Q: The target is archaeal elongation factor 1-beta: MSDVAAILKVMPESPEIDLEALKETIKNTIDADSFERIEEEPIGFGLIALNVTIVVDDGEGGTEPAEEALAALDEIQSVEVTDVRRLM

The starting design is a 92-residue minibinder: SLERERHLVFTLIIFFLRLLQRELREGEITKEEGREKVEEHKEKLEAYIEGMDKDFQERALKAVDELSRKLVEEGEVFEHKELKRKIKRFLN

The two are predicted to dock like this:
């Protein structure tokens, strides 16, 4: 089975969301073996997106479990996969 | 994509109006300062959306106009989910 690397773009629910606390919540929500890093992406007008890089096994649903887990969080407005790459 | 661009505009309007509402409520800005911030945001938004569908541009600017007026001139305060629903009605 091949590993898949993906970037999940996370939009916070509102500007009142503490981004450092949100990063911690994301790390605690995603399986530790899958999580790689979070990078901030300033969008404009005070909006900062979080680009979450994960590596998952394609044979176990790929990125969908992580997407669904993050999208269920009240602190998150949306989760979008913006890059998917097979590593083998 | 077109849907990703529209969602970003929706999110930017939410963020602007939430911040405007907070600043007005907490006395951080006056009504006059609020009006200035609205005009500045509209100018930036216009430039940002210039290449998009004209009907969508008009609806986005109208959303900012009408909802900011309620916040600045009428002193209304909206809960977050309510504000999102009101913006969606303008943008579809």
């Amino acid at each position: 089975m091949s590993d898949v690397a993906a970037i999940l773009k996370v939009m916070p629910e509102s500007p009142e969301i503490d981004l450092e606390a949100l990063k911690e919540t994301i790390k605690n929500t995603i399986d530790a073996d899958s999580f790689e890093r979070i990078e901030e992406e300033p969008i404009g007008f005070g909006l900062i997106a979080l680009n979450v890089t994960i590596v998952v096994d394609d044979g176990e649903g790929g990125t969908e479990p992580a997407e669904e887990a993050l999208a269920a969080l009240d602190e998150i407005q949306s989760v979008e996969v913006t890059d998917v790459r097979r590593l083998m | 994509s077109l849907e990703r661009e529209r969602h970003l505009v929706f999110t930017l309007i939410i963020f602007f109006l939430r911040l405007l509402q907070r600043e007005l409520r907490e006395g951080e800005i006056t009504k006059e300062e609020g009006r200035e911030k609205v005009e500045e945001h509209k100018e930036k938004l216009e430039a940002y959306i210039e290449g998009m569908d004209k009907d969508f541009q008009e609806r986005a600017l109208k959303a900012v106009d009408e909802l900011s007026r309620k916040l600045v001139e009428e002193g209304e305060v909206f809960e977050h989910k309510e504000l999102k629903r009101k913006i969606k009605r303008f943008l579809n």

Where do they meet?

A: Binder helix 1 lies across target strand residues I43, L47, Q77, S78 and E80, and along the target's P12 to E16 stretch, which is mostly loop. Helix 2 meets target loop residue F45, and helix 4 meets target E13 and S14. All structures and binding effects here are computed estimates, presumably reasonable but not measured.

Q: Each step is compared with the best design so far, the reference. Does the binder substitution T11->I leave predicted affinity intact?

A: It actually increases it greatly, and this variant becomes the reference. On helix 1, threonine touches target L47 and hydrogen-bonds to Q77. Isoleucine gives up that bond but rests against target M11, L47 and Q77, while binder K84 gains a hydrogen bond to Q77. A nonpolar side chain probably suits the greasy methionine and leucine better.

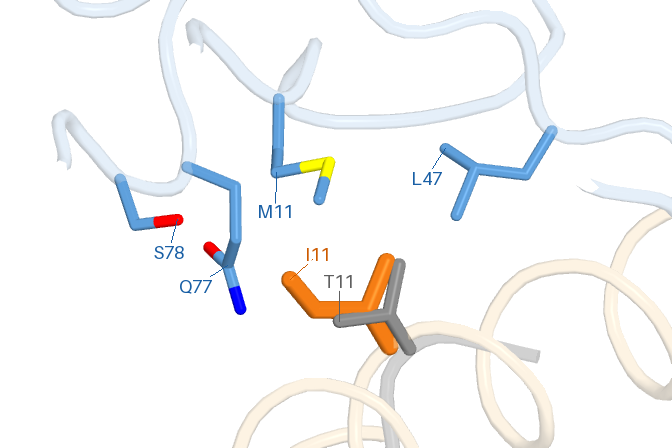
T11->I beside target M11, L47, Q77 and S78, with the old side chain gray, the new one orange and target residues blue. Throughout, dashed lines are the polar contacts of just the one model drawn; only those that persist from model to model count as bonds in the text.

Q: Is the variant with R4->N and R22->W predicted to be a poorer binder than the reference?

A: Yes, a poorer one. On helix 1, position 4 trades its salt bridge and packing with target E80 for a hydrogen bond. Binder R22 only grazes target E16, and tryptophan finds no steady contact. Either substitution could be responsible.

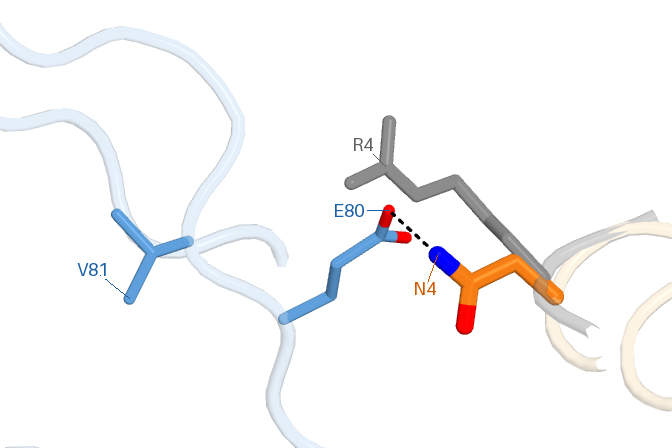
R4->N beside target E80 and V81.

Q: Do R18->S and K84->L improve complementarity at the modelled interface?

A: No, predicted binding worsens. Serine on helix 1 still touches target P15 but loses the salt bridge to E16, which binder R22 takes up. Leucine on helix 4 loses lysine's salt bridge to target E13 and hydrogen bond to Q77. This step cannot separate the two effects.

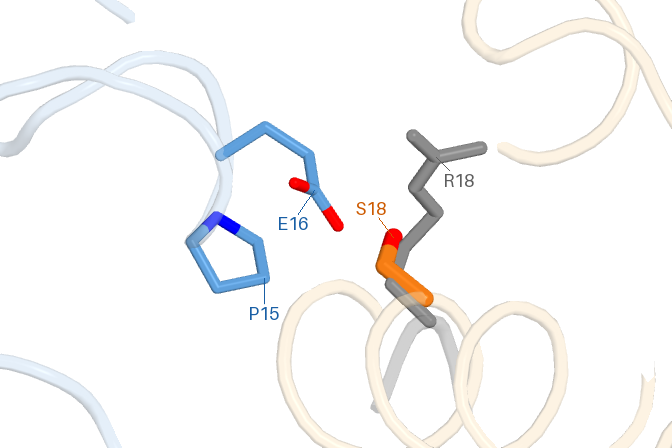
R18->S beside target P15 and E16.

Q: Do F10->V and L12->Y reduce predicted affinity?

A: Yes, sharply. In the reference, helix 1 sets L12 against target F45 and L47, while binder F10 just brushes target Q77. The variant cannot be placed reliably, so it offers no contacts to explain the loss.

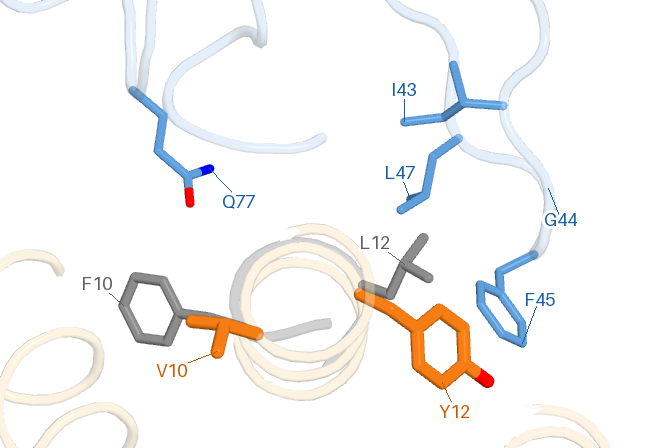
L12->Y and F10->V near target I43, F45, L47 and Q77.

Q: Does H7->Y leave predicted affinity intact?

A: No, it drops steeply. Histidine on helix 1 lies against target S78 and hydrogen-bonds to it. The longer tyrosine may not fit there, but that is an inference, since the variant has no dependable bound structure.

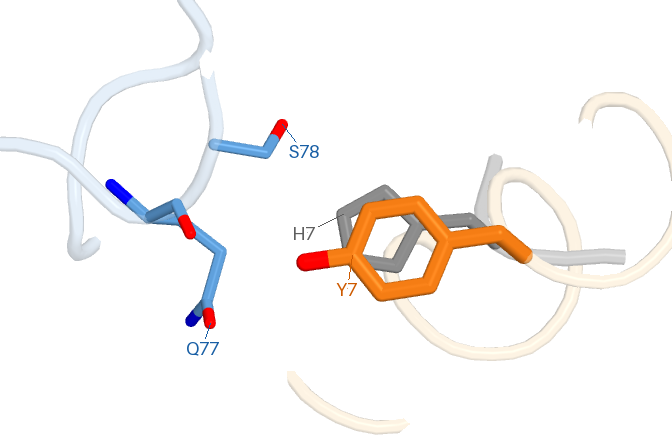
H7->Y beside target Q77 and S78.

Q: Is the R18->A variant expected to be a poorer binder?

A: No, a roughly equivalent one, so the reference stays. Alanine keeps the contact with target P15 and loses the E16 salt bridge, which therefore looks dispensable. That casts suspicion on K84->L in the earlier pair, although serine and alanine need not behave alike.

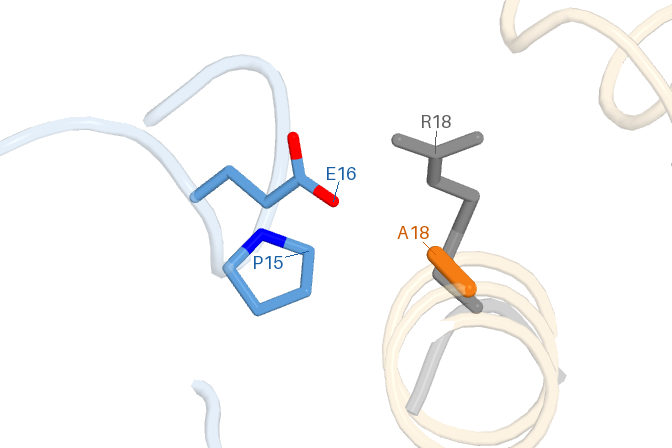
R18->A beside target P15 and E16.

Q: Does F15->P improve the modelled fit?

A: No, predicted binding is far worse. The phenylalanine on helix 1 nestles among target P12, E13, S14, P15, G46 and L47. Proline removes the aromatic ring and tends to break helices. Either could matter, and the variant's placement is uncertain.

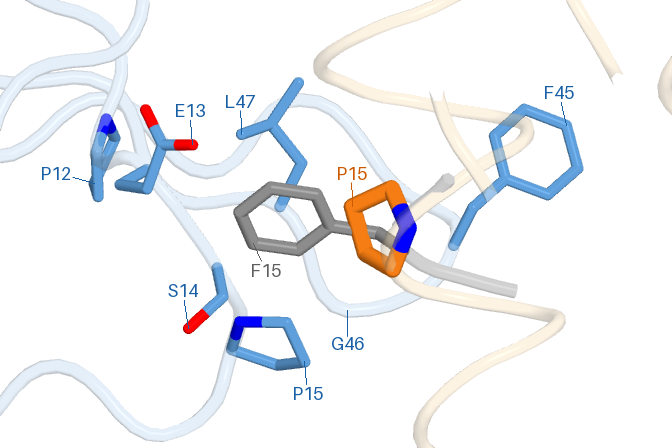
F15->P laid onto the reference pose, near target P12, P15 and L47.

Q: Does F15->Y reduce predicted affinity?

A: Yes, greatly. Tyrosine only adds a hydroxyl, yet no convincing complex emerges. The space between target P12, P15 and L47 may accommodate a plain ring much better than a longer one with a polar tip.

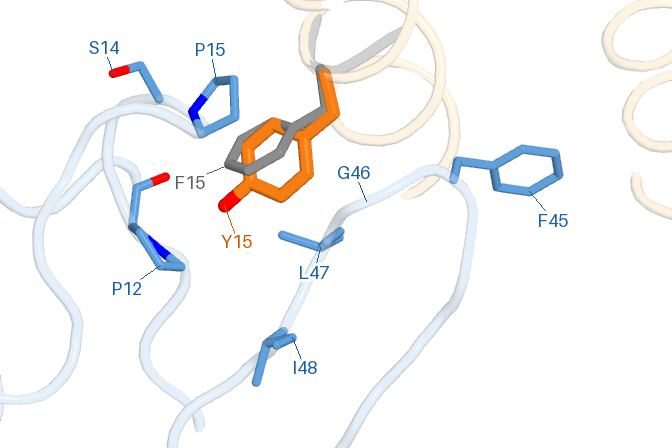
F15->Y laid onto the reference pose, near target P12, P15, G46 and L47.

Q: Do L12->S and F15->M leave predicted affinity intact?

A: No, it falls a long way. Serine shrinks the side chain facing target F45 and L47, and methionine replaces the flat ring beside target P15 with a flexible chain. Lost nonpolar packing is plausible, but the binding arrangement is unresolved and neither substitution is isolated.

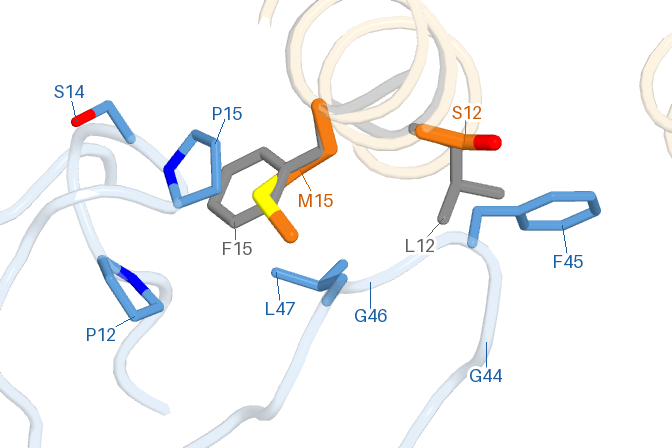
F15->M and L12->S laid onto the reference pose, near target P12, P15, F45 and L47.

Q: Is the variant with L12->I and I14->L predicted to bind more poorly?

A: No, it is predicted to bind better, and both helix 1 substitutions enter the reference. Position 12 still meets target F45 and L47, while position 14 now skims target E13 as well as Q77. Binder Y48 gains contact with target F45, and binder F15 loses target G46. The fit may shift subtly, but neither substitution can take the credit alone.

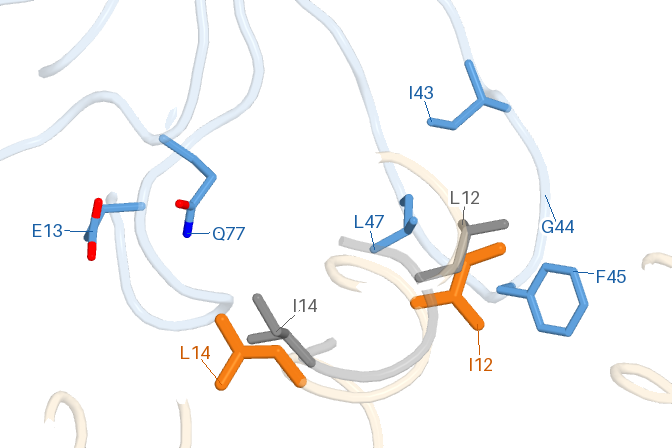
L12->I and I14->L near target E13, F45, L47 and Q77.

Q: Does R18->V improve complementarity in the model?

A: Yes, predicted binding improves, and V18 is carried forward. Arginine's salt bridge goes, and valine sits against both target P15 and E16. Alanine reaches only target P15 and brings no gain, so compact packing across both loop residues may be the advantage.

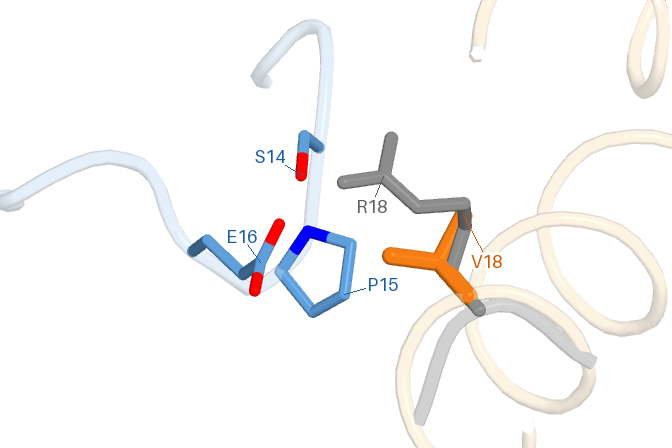
R18->V beside target S14, P15 and E16.

Q: Does I12->W reduce predicted affinity?

A: Yes, by a wide margin. In the current reference, isoleucine touches only target F45. Tryptophan also reaches target L47, but binder Y48 loses its contact with F45. The bulky ring may disturb the packing around that target loop.

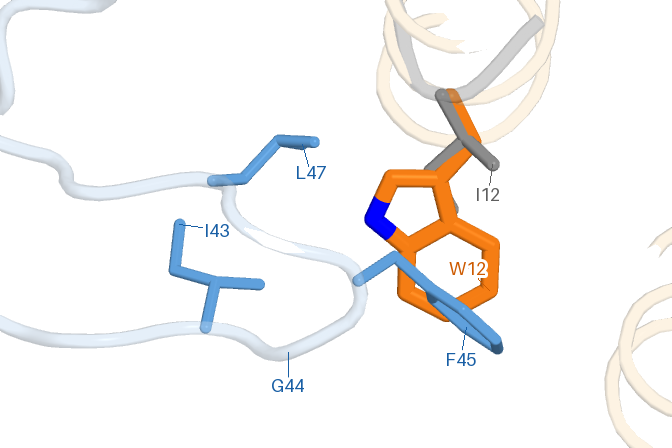
I12->W beside target I43, G44, F45 and L47.

Q: Does K44->R leave predicted affinity intact?

A: Yes, essentially intact, and the reference keeps lysine. Both side chains lean on target F45 from helix 2. Each is long and positively charged, which probably lets them serve equally well.

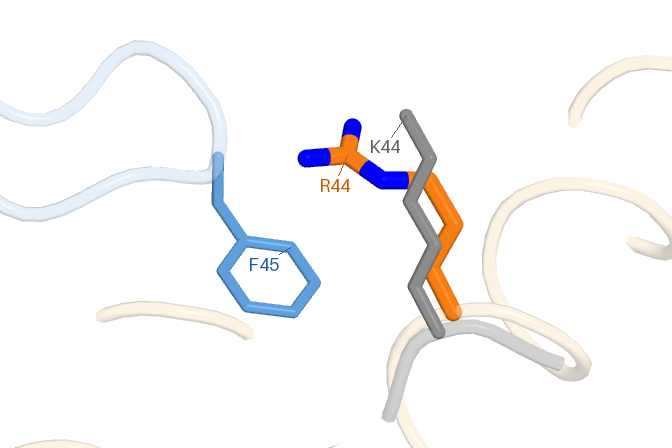
K44->R beside target F45.

Q: Is the variant with R22->T and H80->L a poorer binder in the predictions?

A: Yes, poorer. Binder R22 forms a salt bridge with target E16 in this reference, and threonine makes a hydrogen bond instead. On helix 4, leucine still touches target E13 and S14 but loses histidine's hydrogen bonds to the E13 backbone and side chain. Binder K84 also loses its bond to target Q77. Both substitutions could contribute.

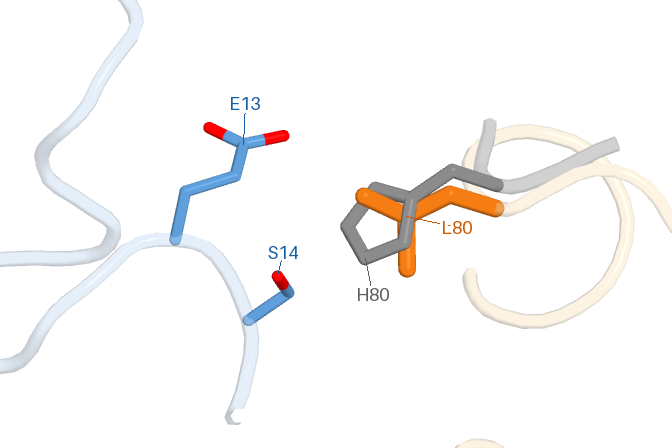
H80->L beside target E13 and S14.

Q: Does I12->Y improve the modelled interface?

A: No, predicted binding worsens. Tyrosine keeps target F45, adds I43 and L47, and hydrogen-bonds to the I43 backbone. Those gains do not explain the result, although the tryptophan variant also suggests that large rings suit this position poorly.

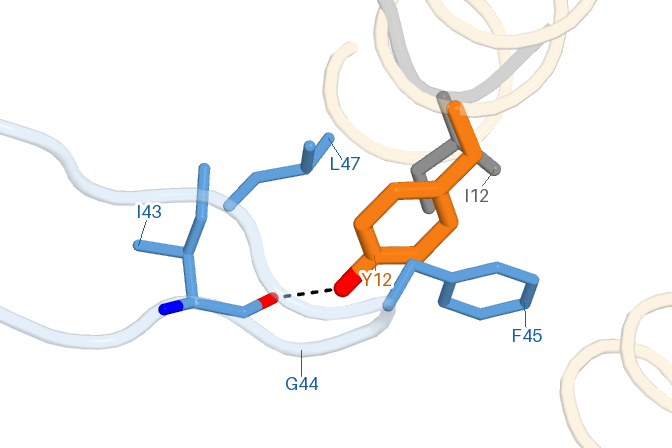
I12->Y beside target I43, G44, F45 and L47.

Q: Do R4->S and L19->D reduce predicted affinity?

A: No, they leave it about as is, and the reference stands. Serine replaces the salt bridge to target E80 with a hydrogen bond. Aspartate on helix 1 touches target P15 as leucine does, while binder H80 loses contact with target S14. Unless the effects cancel, both positions have some latitude, so losing the E80 bridge may not explain the earlier R4->N and R22->W result.

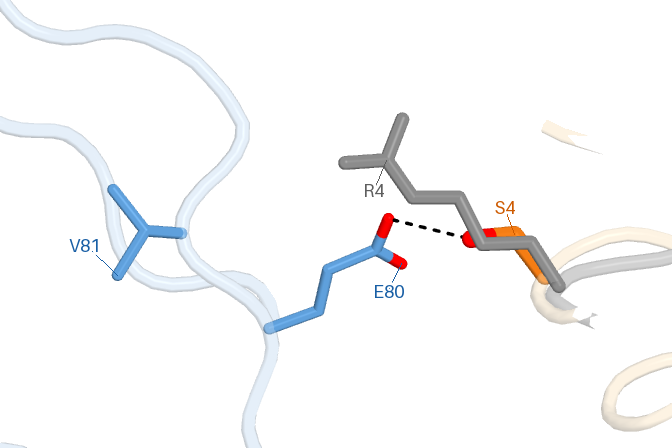
R4->S beside target E80 and V81.

Q: Do F15->Y and L19->Y preserve predicted affinity?

A: No, it drops heavily. Binder Y15 hydrogen-bonds to the backbone of target P12 but loses packing against P12 and E13. Binder Y19 stays against target P15 and adds a bond to its backbone. F15->Y is very costly alone in an earlier reference, making it the likelier cause.

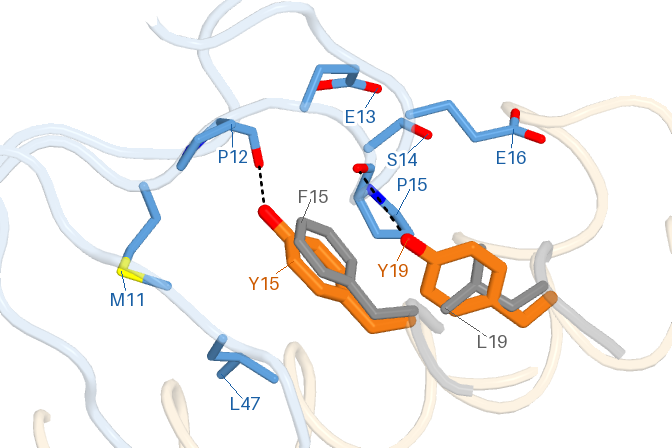
F15->Y and L19->Y near target P12, E13, S14, P15 and L47.

Q: Is the H80->I variant expected to be a poorer binder?

A: Yes, a poorer one. Isoleucine retains contact with target S14 but loses the packing and hydrogen bonds with E13, and binder K84 lets go of target Q77. Histidine's polar ring seems to support this group of interactions.

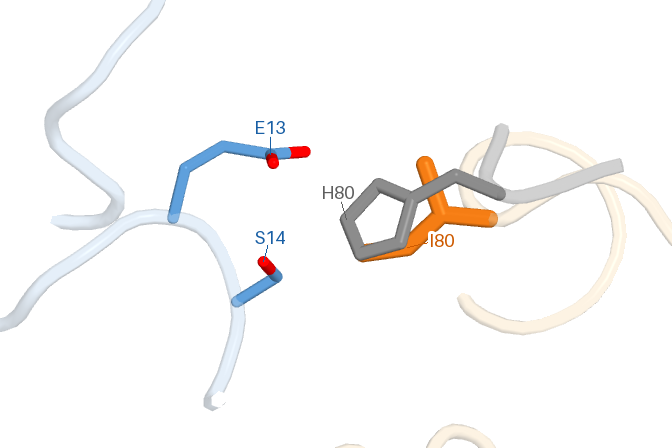
H80->I beside target E13 and S14.

Q: Does H80->L alone improve modelled complementarity?

A: No, predicted binding worsens. Leucine preserves packing with target E13 and S14, yet the hydrogen bonds to E13 disappear, as does the one from binder K84 to target Q77. Together with the isoleucine result, this suggests that packing cannot replace hydrogen bonding here.

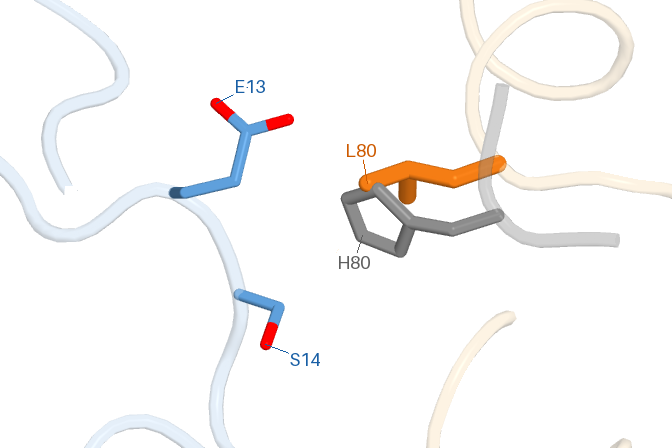
H80->L beside target E13 and S14.

Q: Which design comes out best overall?

A: The one carrying T11->I, L12->I, I14->L and R18->V, which has a confidently modelled interface and is predicted to bind far better than the start: SLERERHLVFIIILFFLVLLQRELREGEITKEEGREKVEEHKEKLEAYIEGMDKDFQERALKAVDELSRKLVEEGEVFEHKELKRKIKRFLN

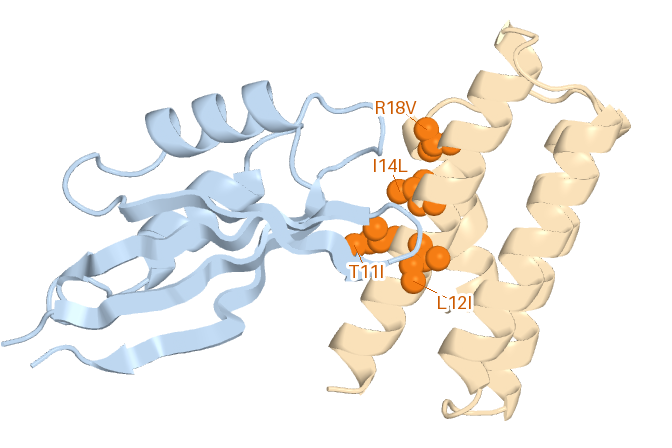
The whole final complex, with the target pale blue, the binder pale orange and side chains that differ from the start as orange spheres.

Q: What does this target want from a binder?

A: The predictions favor a closely fitted nonpolar face on helix 1. Isoleucine at 11, against target M11, L47 and Q77, brings the largest gain. Phenylalanine suits position 15, between target L47 and the P12 to P15 stretch, and valine suits 18, against target P15 and E16. Position 12 favors a medium aliphatic side chain, best seen as isoleucine paired with binder L14. It meets target F45 alongside binder H41, K44 and Y48.

Around that face, the predictions favor specific polar partners: binder H7 for target S78, binder H80 for target E13, and probably binder K84 for target E13 and Q77. Position 44 accepts lysine or arginine, and 4 and 19 appear to allow some variation.

They argue against large aromatics at 12, tyrosine at 7 or 15, proline at 15, and leucine or isoleucine at 80. An added contact or hydrogen bond is not by itself a reason to expect tighter binding.